The target is an ankyrin repeat protein from Moumouvirus, possibly just one domain of it.

Target sequence: MNSKNYFIVVEHNTFLEKKYDFTNKISEYQNNITDLFMDKDILHIYPVEYLCRFLDRGDIIYKVIFPIDNSSFNLIKHPEKEIYIANLITLGKVYCLSKRRTWKYLMSLGMNIRLDNDDALITVCSRGYLKIAKFLIKNGADINTRGSAKHHNKGMALAVAVFGNHLETTKYLIENGVKFDEGILNIAKVKGDIRLRNYLNSLNTNK

Starting nanobody sequence: QVQLVESGGGLVQPGRSLRLSCAASGYSSDRAILAWYRQAPGKQRELVASIIWNNNTIYADSVKGRFTISRDNGKNTVYLQMNSLKPEDTAVYYCNVFGSDYWGQGTQVTVSS

A model of the two together, with the target as the first chain:
């Protein structure tokens, strides 16, 4: 079930064609792979097993369809990252990352929801996708994850939920044992909706 | 291990500008929350500005419209552009990878005539 399913990740308001032919644009780079992968007009394609690494790039995904029988088809891997480019792409079905059925489907294809120290949980908390956060935690994600970055605070999911002003997600995390500190309160003091600030302050003053 | 080095502080007159820099090393994710804090004599350290990996920013009300936090493409450097400085901005400024125990040694900003 591995490595045969590819997706793109985009924001929901992104205009996309049904089909793409990047053959001429790819040939313009003449083996300069670094510049090729920096071209924002060429779609980046992600294998499902590593998809959780790239979910900060949008809130919807499209399944990618390759014309593998076409002798002109060319799939190019980034030398250091799990990112691909293809000269011939057809976009298939669209899926919303806010929907549990999307995550269930992707997991059935081999998506690793625990990839990069539960980065996916941090992403969905930053977006306020409470139903998805609950789903990930029930499926083994560490609610106290620090994400992929070294030495981050044990409350990274909480920090991004507060940064995003997501009251209900914040409540859920705290009610389920996420520890918070003065740093979280500082974000709430300068960012949040009055209800979020009042909620967090009430917990800090609770004797 | 994360190391943070602040620079760019100094003594300036009210209304002038400074640009603070923080060079960070040892952190390995594009998905960090970066922050500038300040601490004036006799006061608690307070958050001044923060930037998340998607370039969303927050600012303390006292600095909105005057300060701009930014990060450099492809470098582990975060900046604080401080315009229209006031005596109330006098403090030691620290950068921090949000939520970590890692702090720089700070850089002094003094706004005085």
């Amino acid at each position: 079930m591995n490595s045969k399913n590819y997706f793109i990740v985009v924001e929901h308001n992104t205009f996309l064609e049904k089909k793409y032919d990047f053959t001429n644009k790819i040939s313009e780079y003449q083996n300069n792979i670094t510049d090729l992968f920096m071209d924002k007009d060429i779609l980046h394609i992600y294998p499902v097993e590593y998809l959780c690494r790239f979910l900060d790039r949008g809130d919807i995904i499209y399944k990618v369809i390759f014309p593998i029988d076409n002798s002109s088809f060319n799939l190019i891997k980034h030398p250091e990252k799990e990112i691909y480019i293809a000269n011939l792409i057809t976009l298939g079905k669209v899926y919303c990352l806010s929907k549990r059925r999307t995550w269930k489907y992707l997991m059935s294809l081999g998506m690793n929801i625990r990839l990069d120290n539960d980065d996916a949980l941090i992403t969905v908390c930053s977006r306020g996708y409470l139903k998805i956060a609950k789903f990930l935690i029930k499926n083994g994600a560490d609610i106290n994850t620090r994400g992929s970055a070294k030495h981050h605070n044990k409350g990274m999911a909480l920090a991004v939920a507060v940064f995003g002003n997501h009251l209900e997600t914040t409540k859920y995390l705290i009610e389920n044992g996420v520890k918070f500190d003065e740093g979280i309160l500082n974000i709430a003091k300068v960012k949040g909706d009055i209800r979020l600030r009042n909620y967090l302050n009430s917990l800090n003053t609770n004797k | 291990q994360v190391q943070l080095v602040e620079s760019g502080g100094g003594l300036v007159q009210p209304g002038r500008s400074l640009r603070l820099s923080c060079a960070a090393s040892g952190y390995s994710s594009d998905r960090a929350i970066l922050a500038w804090y300040r601490q004036a004599p006799g006061k608690q350290r307070e958050l001044v500005a923060s930037i998340i990996w998607n370039n969303n920013t927050i600012y303390a009300d006292s600095v909105k419209g005057r300060f701009t936090i930014s990060r450099d493409n492809g470098k582990n450097t975060v900046y604080l552009q401080m315009n229209s400085l006031k005596p109330e901005d006098t403090a030691v400024y620290y950068c921090n990878v949000f939520g970590s125990d890692y702090w720089g040694q700070g850089t002094q900003v003094t706004v005085s005539s």

Every structure and verdict on binding here comes from a predicted interface, with no experiment behind it.

## Round 1: R31M

We begin in the binder's CDR1 with R31M, and predicted affinity is lower. Arg31 forms a salt bridge with target Asp119 and hydrogen bonds to that residue's backbone and to Thr123. Methionine rests against target Asp119, Ile122 and Thr123 but makes none of those bonds. Nonpolar contact seems a poor exchange at this acidic spot, so the starting design remains the incumbent.

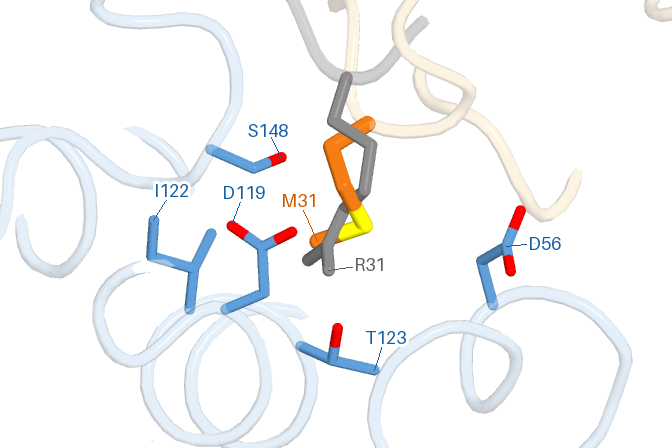
R31M, with the old side chain in gray, the new one in orange, and target Asp56, Asp119, Ile122, Thr123 and Ser148 in blue. The close-ups each come from a single predicted structure, whose polar contacts are dashed; the discussion ignores those that don't recur across predictions.

## Round 2: S29R

Next comes S29R, also in CDR1, and the modelled interface improves. Ser29 lies against target Ala149, whereas the arginine finds no lasting partner. The benefit may come through its neighbours: binder Tyr27 now meets target His151, while binder Ser28 takes over Ala149 and makes a backbone hydrogen bond to His151. We carry S29R forward.

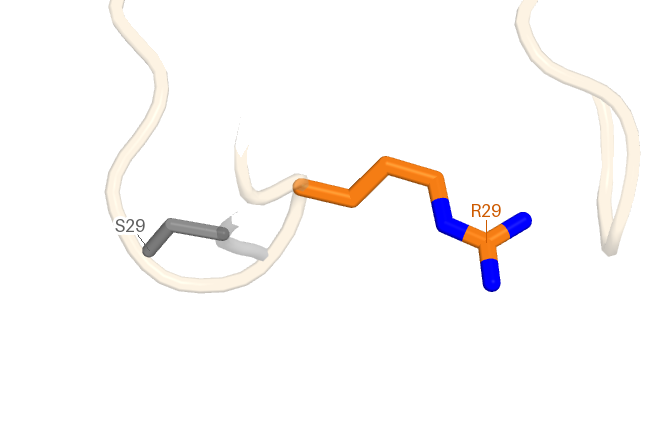
S29R, with the old binder laid onto the new pose and no target residue near enough to draw.

## Round 3: D101E

In CDR3, D101E is expected to hurt. Asp101 hydrogen bonds to target Asn153, and glutamate, with the same charge but an extra carbon, holds no stable contact. The recent gains at binder Tyr27 and Ser28 vanish too. Length probably matters here, and Asp101 stays.

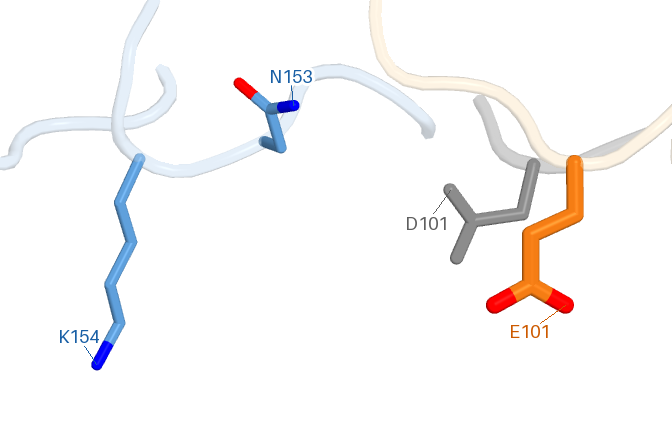
D101E beside target Asn153 and Lys154.

## Round 4: S100L

Next door, S100L leaves predicted affinity about the same. Ser100 only grazes target His151 and Asn153, and leucine settles against neither. In this setting the extra hydrophobic surface apparently goes unused, so the incumbent stands.

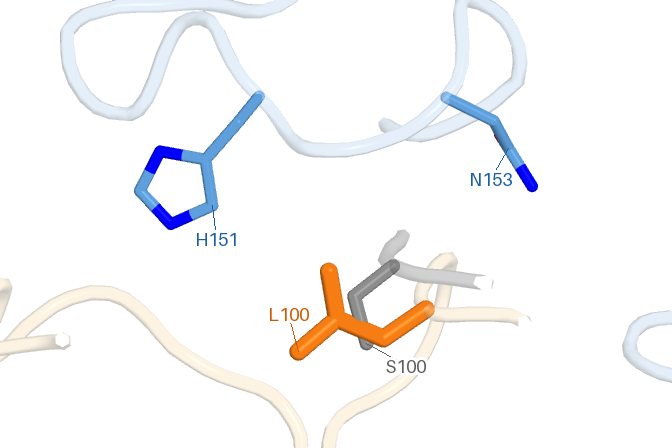
S100L with target His151 and Asn153.

## Round 5: S100R

At the same position, S100R gives a far poorer predicted binder. Arginine replaces serine's faint contacts with nothing stable. Meanwhile binder Ser28 lets go of target Ala149 and His151, and binder Ile58 loses target Ile187. A long, charged side chain may unsettle the wider fit, and we keep serine.

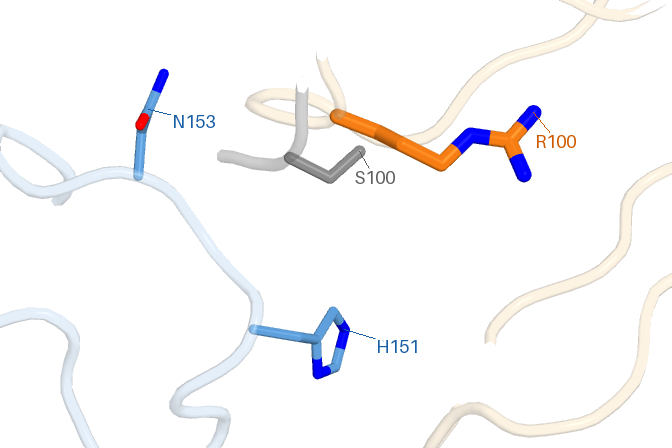
S100R with target His151 and Asn153.

## Round 6: R29S, I33L and F98Y

Now three mutations arrive together, R29S and I33L in CDR1 and F98Y in CDR3, and the result is a better predicted binder. Position 29 returns to serine, with no stable contact either way. Leu33 keeps isoleucine's contact with target Phe163 but drops Met156.

Like the phenylalanine before it, Tyr98 sits against target Met156, Ala159, Gly183 and Ile184. It trades Ile187 for Lys154 and adds a hydrogen bond to Asp181. A ring with a hydroxyl plausibly suits a hydrophobic patch with an acidic edge, but we cannot credit any one mutation. All three enter the incumbent.

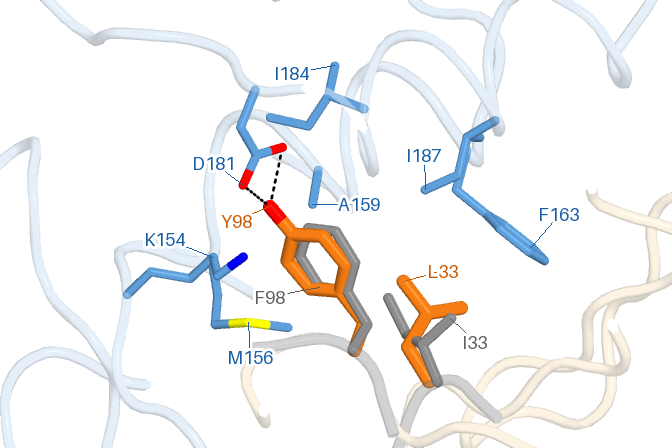
F98Y and I33L among target Lys154, Met156, Ala159, Phe163, Asp181, Ile184 and Ile187.

## Round 7: N54D

Moving to CDR2, N54D is predicted to be harmless, though no help. Neither side chain engages the target consistently, which may be why the new charge is tolerated. Binder Asp101 regains a hydrogen bond to target Asn153, lost in the previous round, but the incumbent is unchanged.

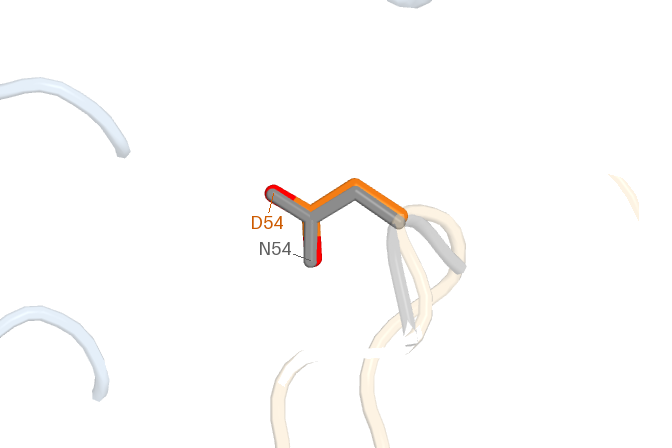
N54D, with no target residue near enough to draw.

## Round 8: I58V

With I58V, also in CDR2, the modelled interface deteriorates sharply. Ile58 spans target Phe163, Ile187, Val190 and Lys191. Valine, one carbon smaller, no longer reaches Ile187, and binder Tyr98 loses target Ile184. This largely hydrophobic surface seems to need filling precisely, so Ile58 stays.

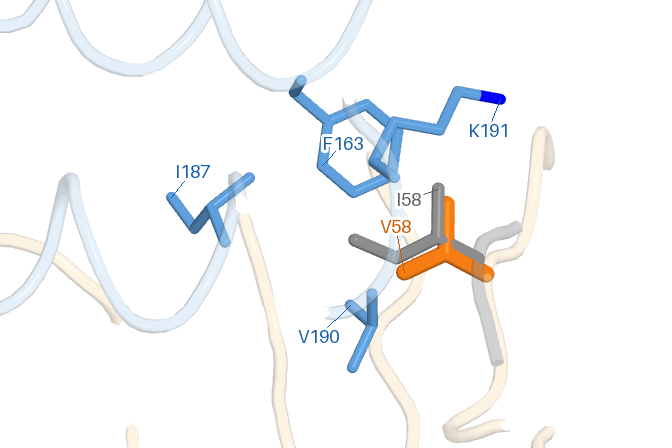
I58V against target Phe163, Ile187, Val190 and Lys191.

## Round 9: Y98T

Back in CDR3, Y98T is predicted to be very harmful. Tyrosine covers the target patch around Met156 and Ile184 and bonds to Asp181. Threonine is presumably too short for either job, though the variant cannot be placed reliably enough to read its contacts. We keep tyrosine.

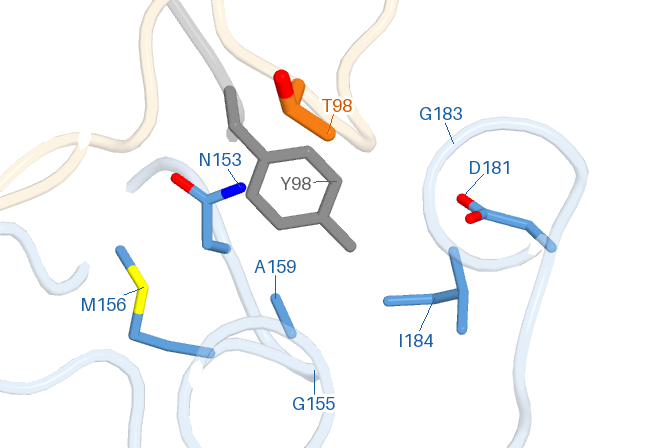
Y98T with target residues including Met156, Ala159, Asp181 and Ile184.

## Round 10: I52F

For I52F in CDR2, predicted affinity is much lower. Ile52 nestles against target Val160 and Phe163, while the phenylalanine variant has no dependable binding mode. Both side chains are hydrophobic, so the likely trouble is the ring's size and shape. The incumbent holds.

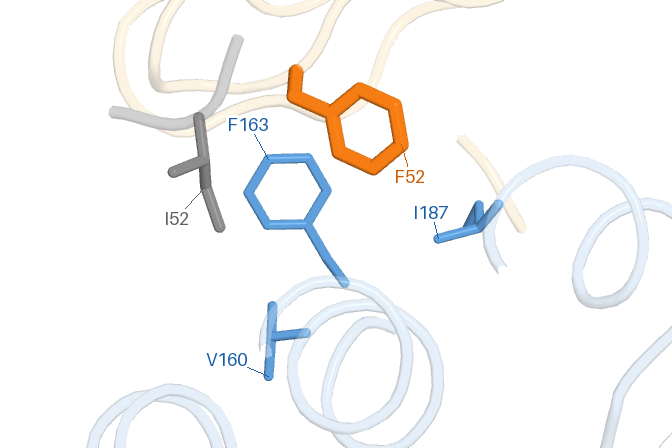
I52F near target Val160, Phe163 and Ile187.

## Round 11: R31Q

Returning to CDR1, R31Q makes a much poorer predicted binder. In the incumbent, Arg31 forms salt bridges with target Asp56 and Asp119 and a hydrogen bond to the backbone of Arg53. With glutamine, the binder's placement becomes uncertain. Since polar glutamine and nonpolar methionine both fall short, arginine's charge and reach probably matter, and it stays.

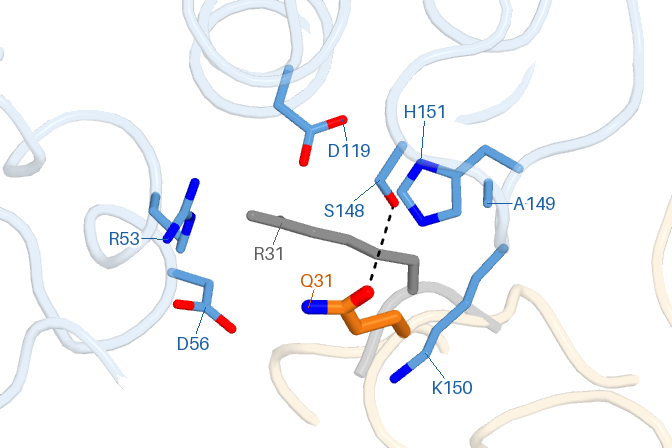
R31Q with target residues including Arg53, Asp56, Asp119 and Ala149.

## Round 12: S100Q

In CDR3, S100Q is expected to make little difference. Glutamine skims target His151 and His152 much as serine skims His151 and Asn153. Elsewhere, binder Trp53 gains target Ser126, while CDR1 loses backbone hydrogen bonds to both histidines. Such shifts may cancel out, and the mutation is left behind.

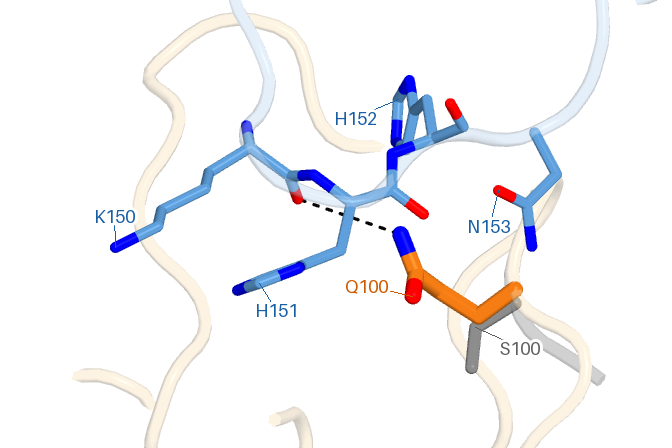
S100Q beside target Lys150, His151, His152 and Asn153.

## Round 13: S28T, D30R and Y98L

Here S28T and D30R in CDR1 join Y98L in CDR3, and the modelled interface deteriorates badly. The binder shifts on the target, and Thr28 lacks serine's backbone hydrogen bond to target His151. Where Asp30 only brushes target Asp56, Arg30 forms a salt bridge with it, but also approaches the target's positive Arg57. Leu98 touches only target Ile187, giving up tyrosine's broad contact. That loss is a reasonable suspect, but the effects cannot be separated. None is kept.

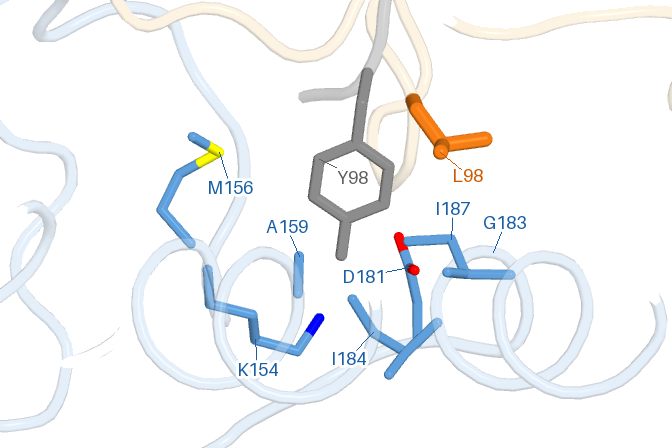
Y98L among target Lys154, Met156, Ala159, Asp181, Gly183, Ile184 and Ile187.

## Round 14: I52F, Y59M and Y98K

Combining I52F and Y59M in CDR2 with Y98K in CDR3 is expected to hurt greatly. Tyr59 hardly reaches target Val190, but binder Ile52 and Tyr98 both cover hydrophobic surface, and the variant yields no trustworthy arrangement. I52F alone is already very damaging in the predictions, so we learn little about the other two. The incumbent remains.

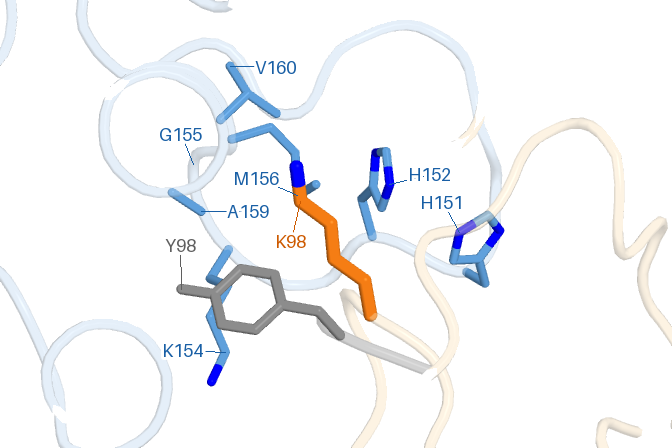
Y98K, with the variant laid onto the earlier design's pose, near target residues including Lys154, Met156 and Ala159.

## Round 15: D30G

With D30G in CDR1, predicted affinity hardly moves. Glycine removes a marginal contact with target Asp56, and binder Arg31 gains a hydrogen bond to the backbone of target Cys52. Notice that binder Tyr98 loses its hydrogen bond to target Asp181, which suggests that this bond is not the whole of tyrosine's value. Asp30 stays.

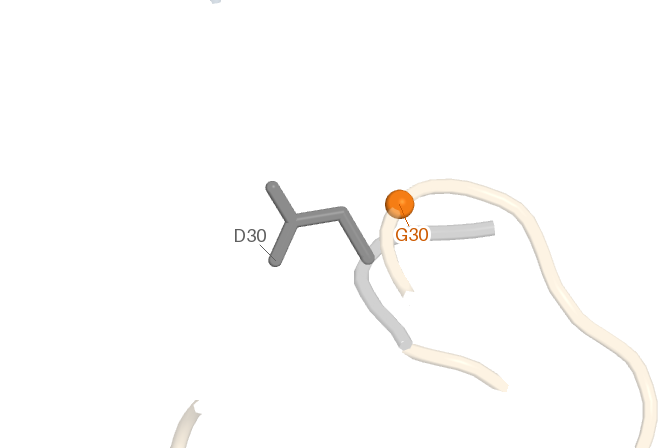
D30G, with no target residue close enough to show.

## Round 16: T57L

In CDR2, T57L is predicted to be strongly harmful. Threonine just brushes target Phe163, and leucine just brushes Phe163 and Lys191, so the local contacts do not explain the drop. Farther away, binder Leu47 loses target Ile187, and CDR1 loses backbone hydrogen bonds to target His151 and His152. We keep threonine.

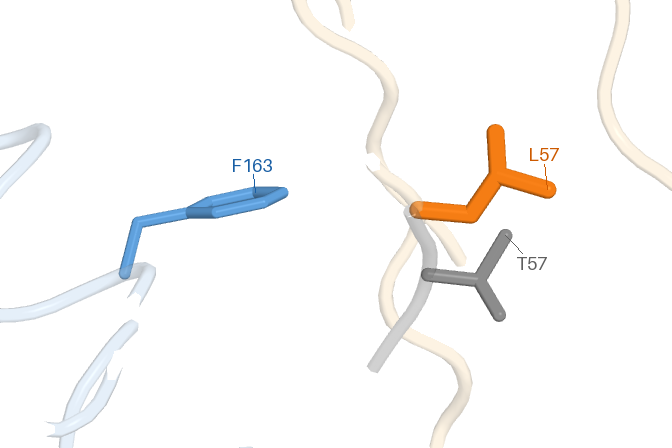
T57L next to target Phe163.

## Round 17: S100L

The CDR3 mutation S100L comes up again, now on the incumbent from round 6, and predicted affinity is higher. Where serine makes only glancing contact, leucine lies against target His151 and His152, whose rings offer a surface for a nonpolar side chain. CDR1 adjusts as well: Tyr27 moves from target His151 to His152, and Arg31 loses its salt bridge with target Asp119 while bonding to the backbone of Cys52.

The same mutation is neutral in round 4, so its value appears to depend on the round 6 changes, though we cannot say which. S100L is kept.

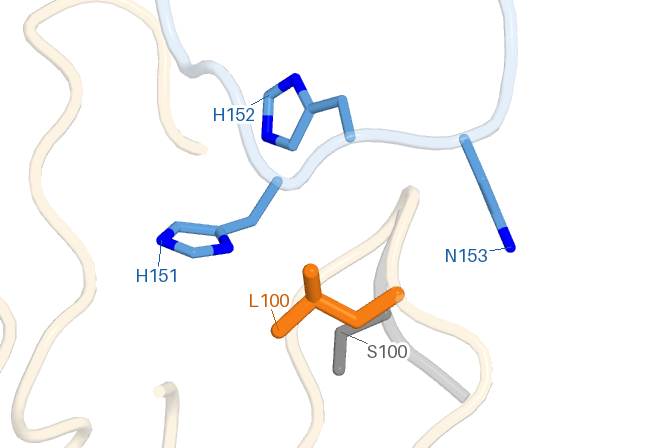
S100L with target His151, His152 and Asn153.

## What this target wants

The best design overall carries I33L, F98Y and S100L. It is a far better predicted binder than the start, and its interface is modelled with confidence.

Final sequence: QVQLVESGGGLVQPGRSLRLSCAASGYSSDRALLAWYRQAPGKQRELVASIIWNNNTIYADSVKGRFTISRDNGKNTVYLQMNSLKPEDTAVYYCNVYGLDYWGQGTQVTVSS

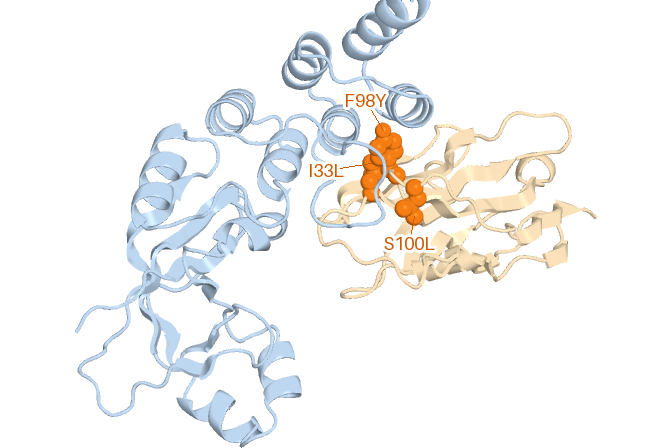
The whole final complex, with the target in pale blue, the binder in pale orange, and side chains that differ from the start as orange spheres.

The predictions favor a closely fitted hydrophobic centre. Binder Leu33, Ile52 and Ile58 gather around target Phe163, framework Leu47 covers target Ile187 and Val190, and binder Trp53 meets target Ile122 and Val160. At binder position 98 they favor an aromatic ring, with tyrosine covering the target's Met156 patch and reaching Asp181.

Around that centre, they favor arginine at binder position 31, facing target Asp56 and Asp119, and a short aspartate at 101 for target Asn153. Leucine at 100 suits target His151 and His152, at least in a binder with Ser29, Leu33 and Tyr98.

The predictions argue against neutralizing the binder's Arg31, shortening Ile58, enlarging Ile52 to phenylalanine, removing the ring at 98 or lengthening Asp101. They also disfavor arginine at 100 and leucine at 57, a reminder that a residue with little contact is not always free to change.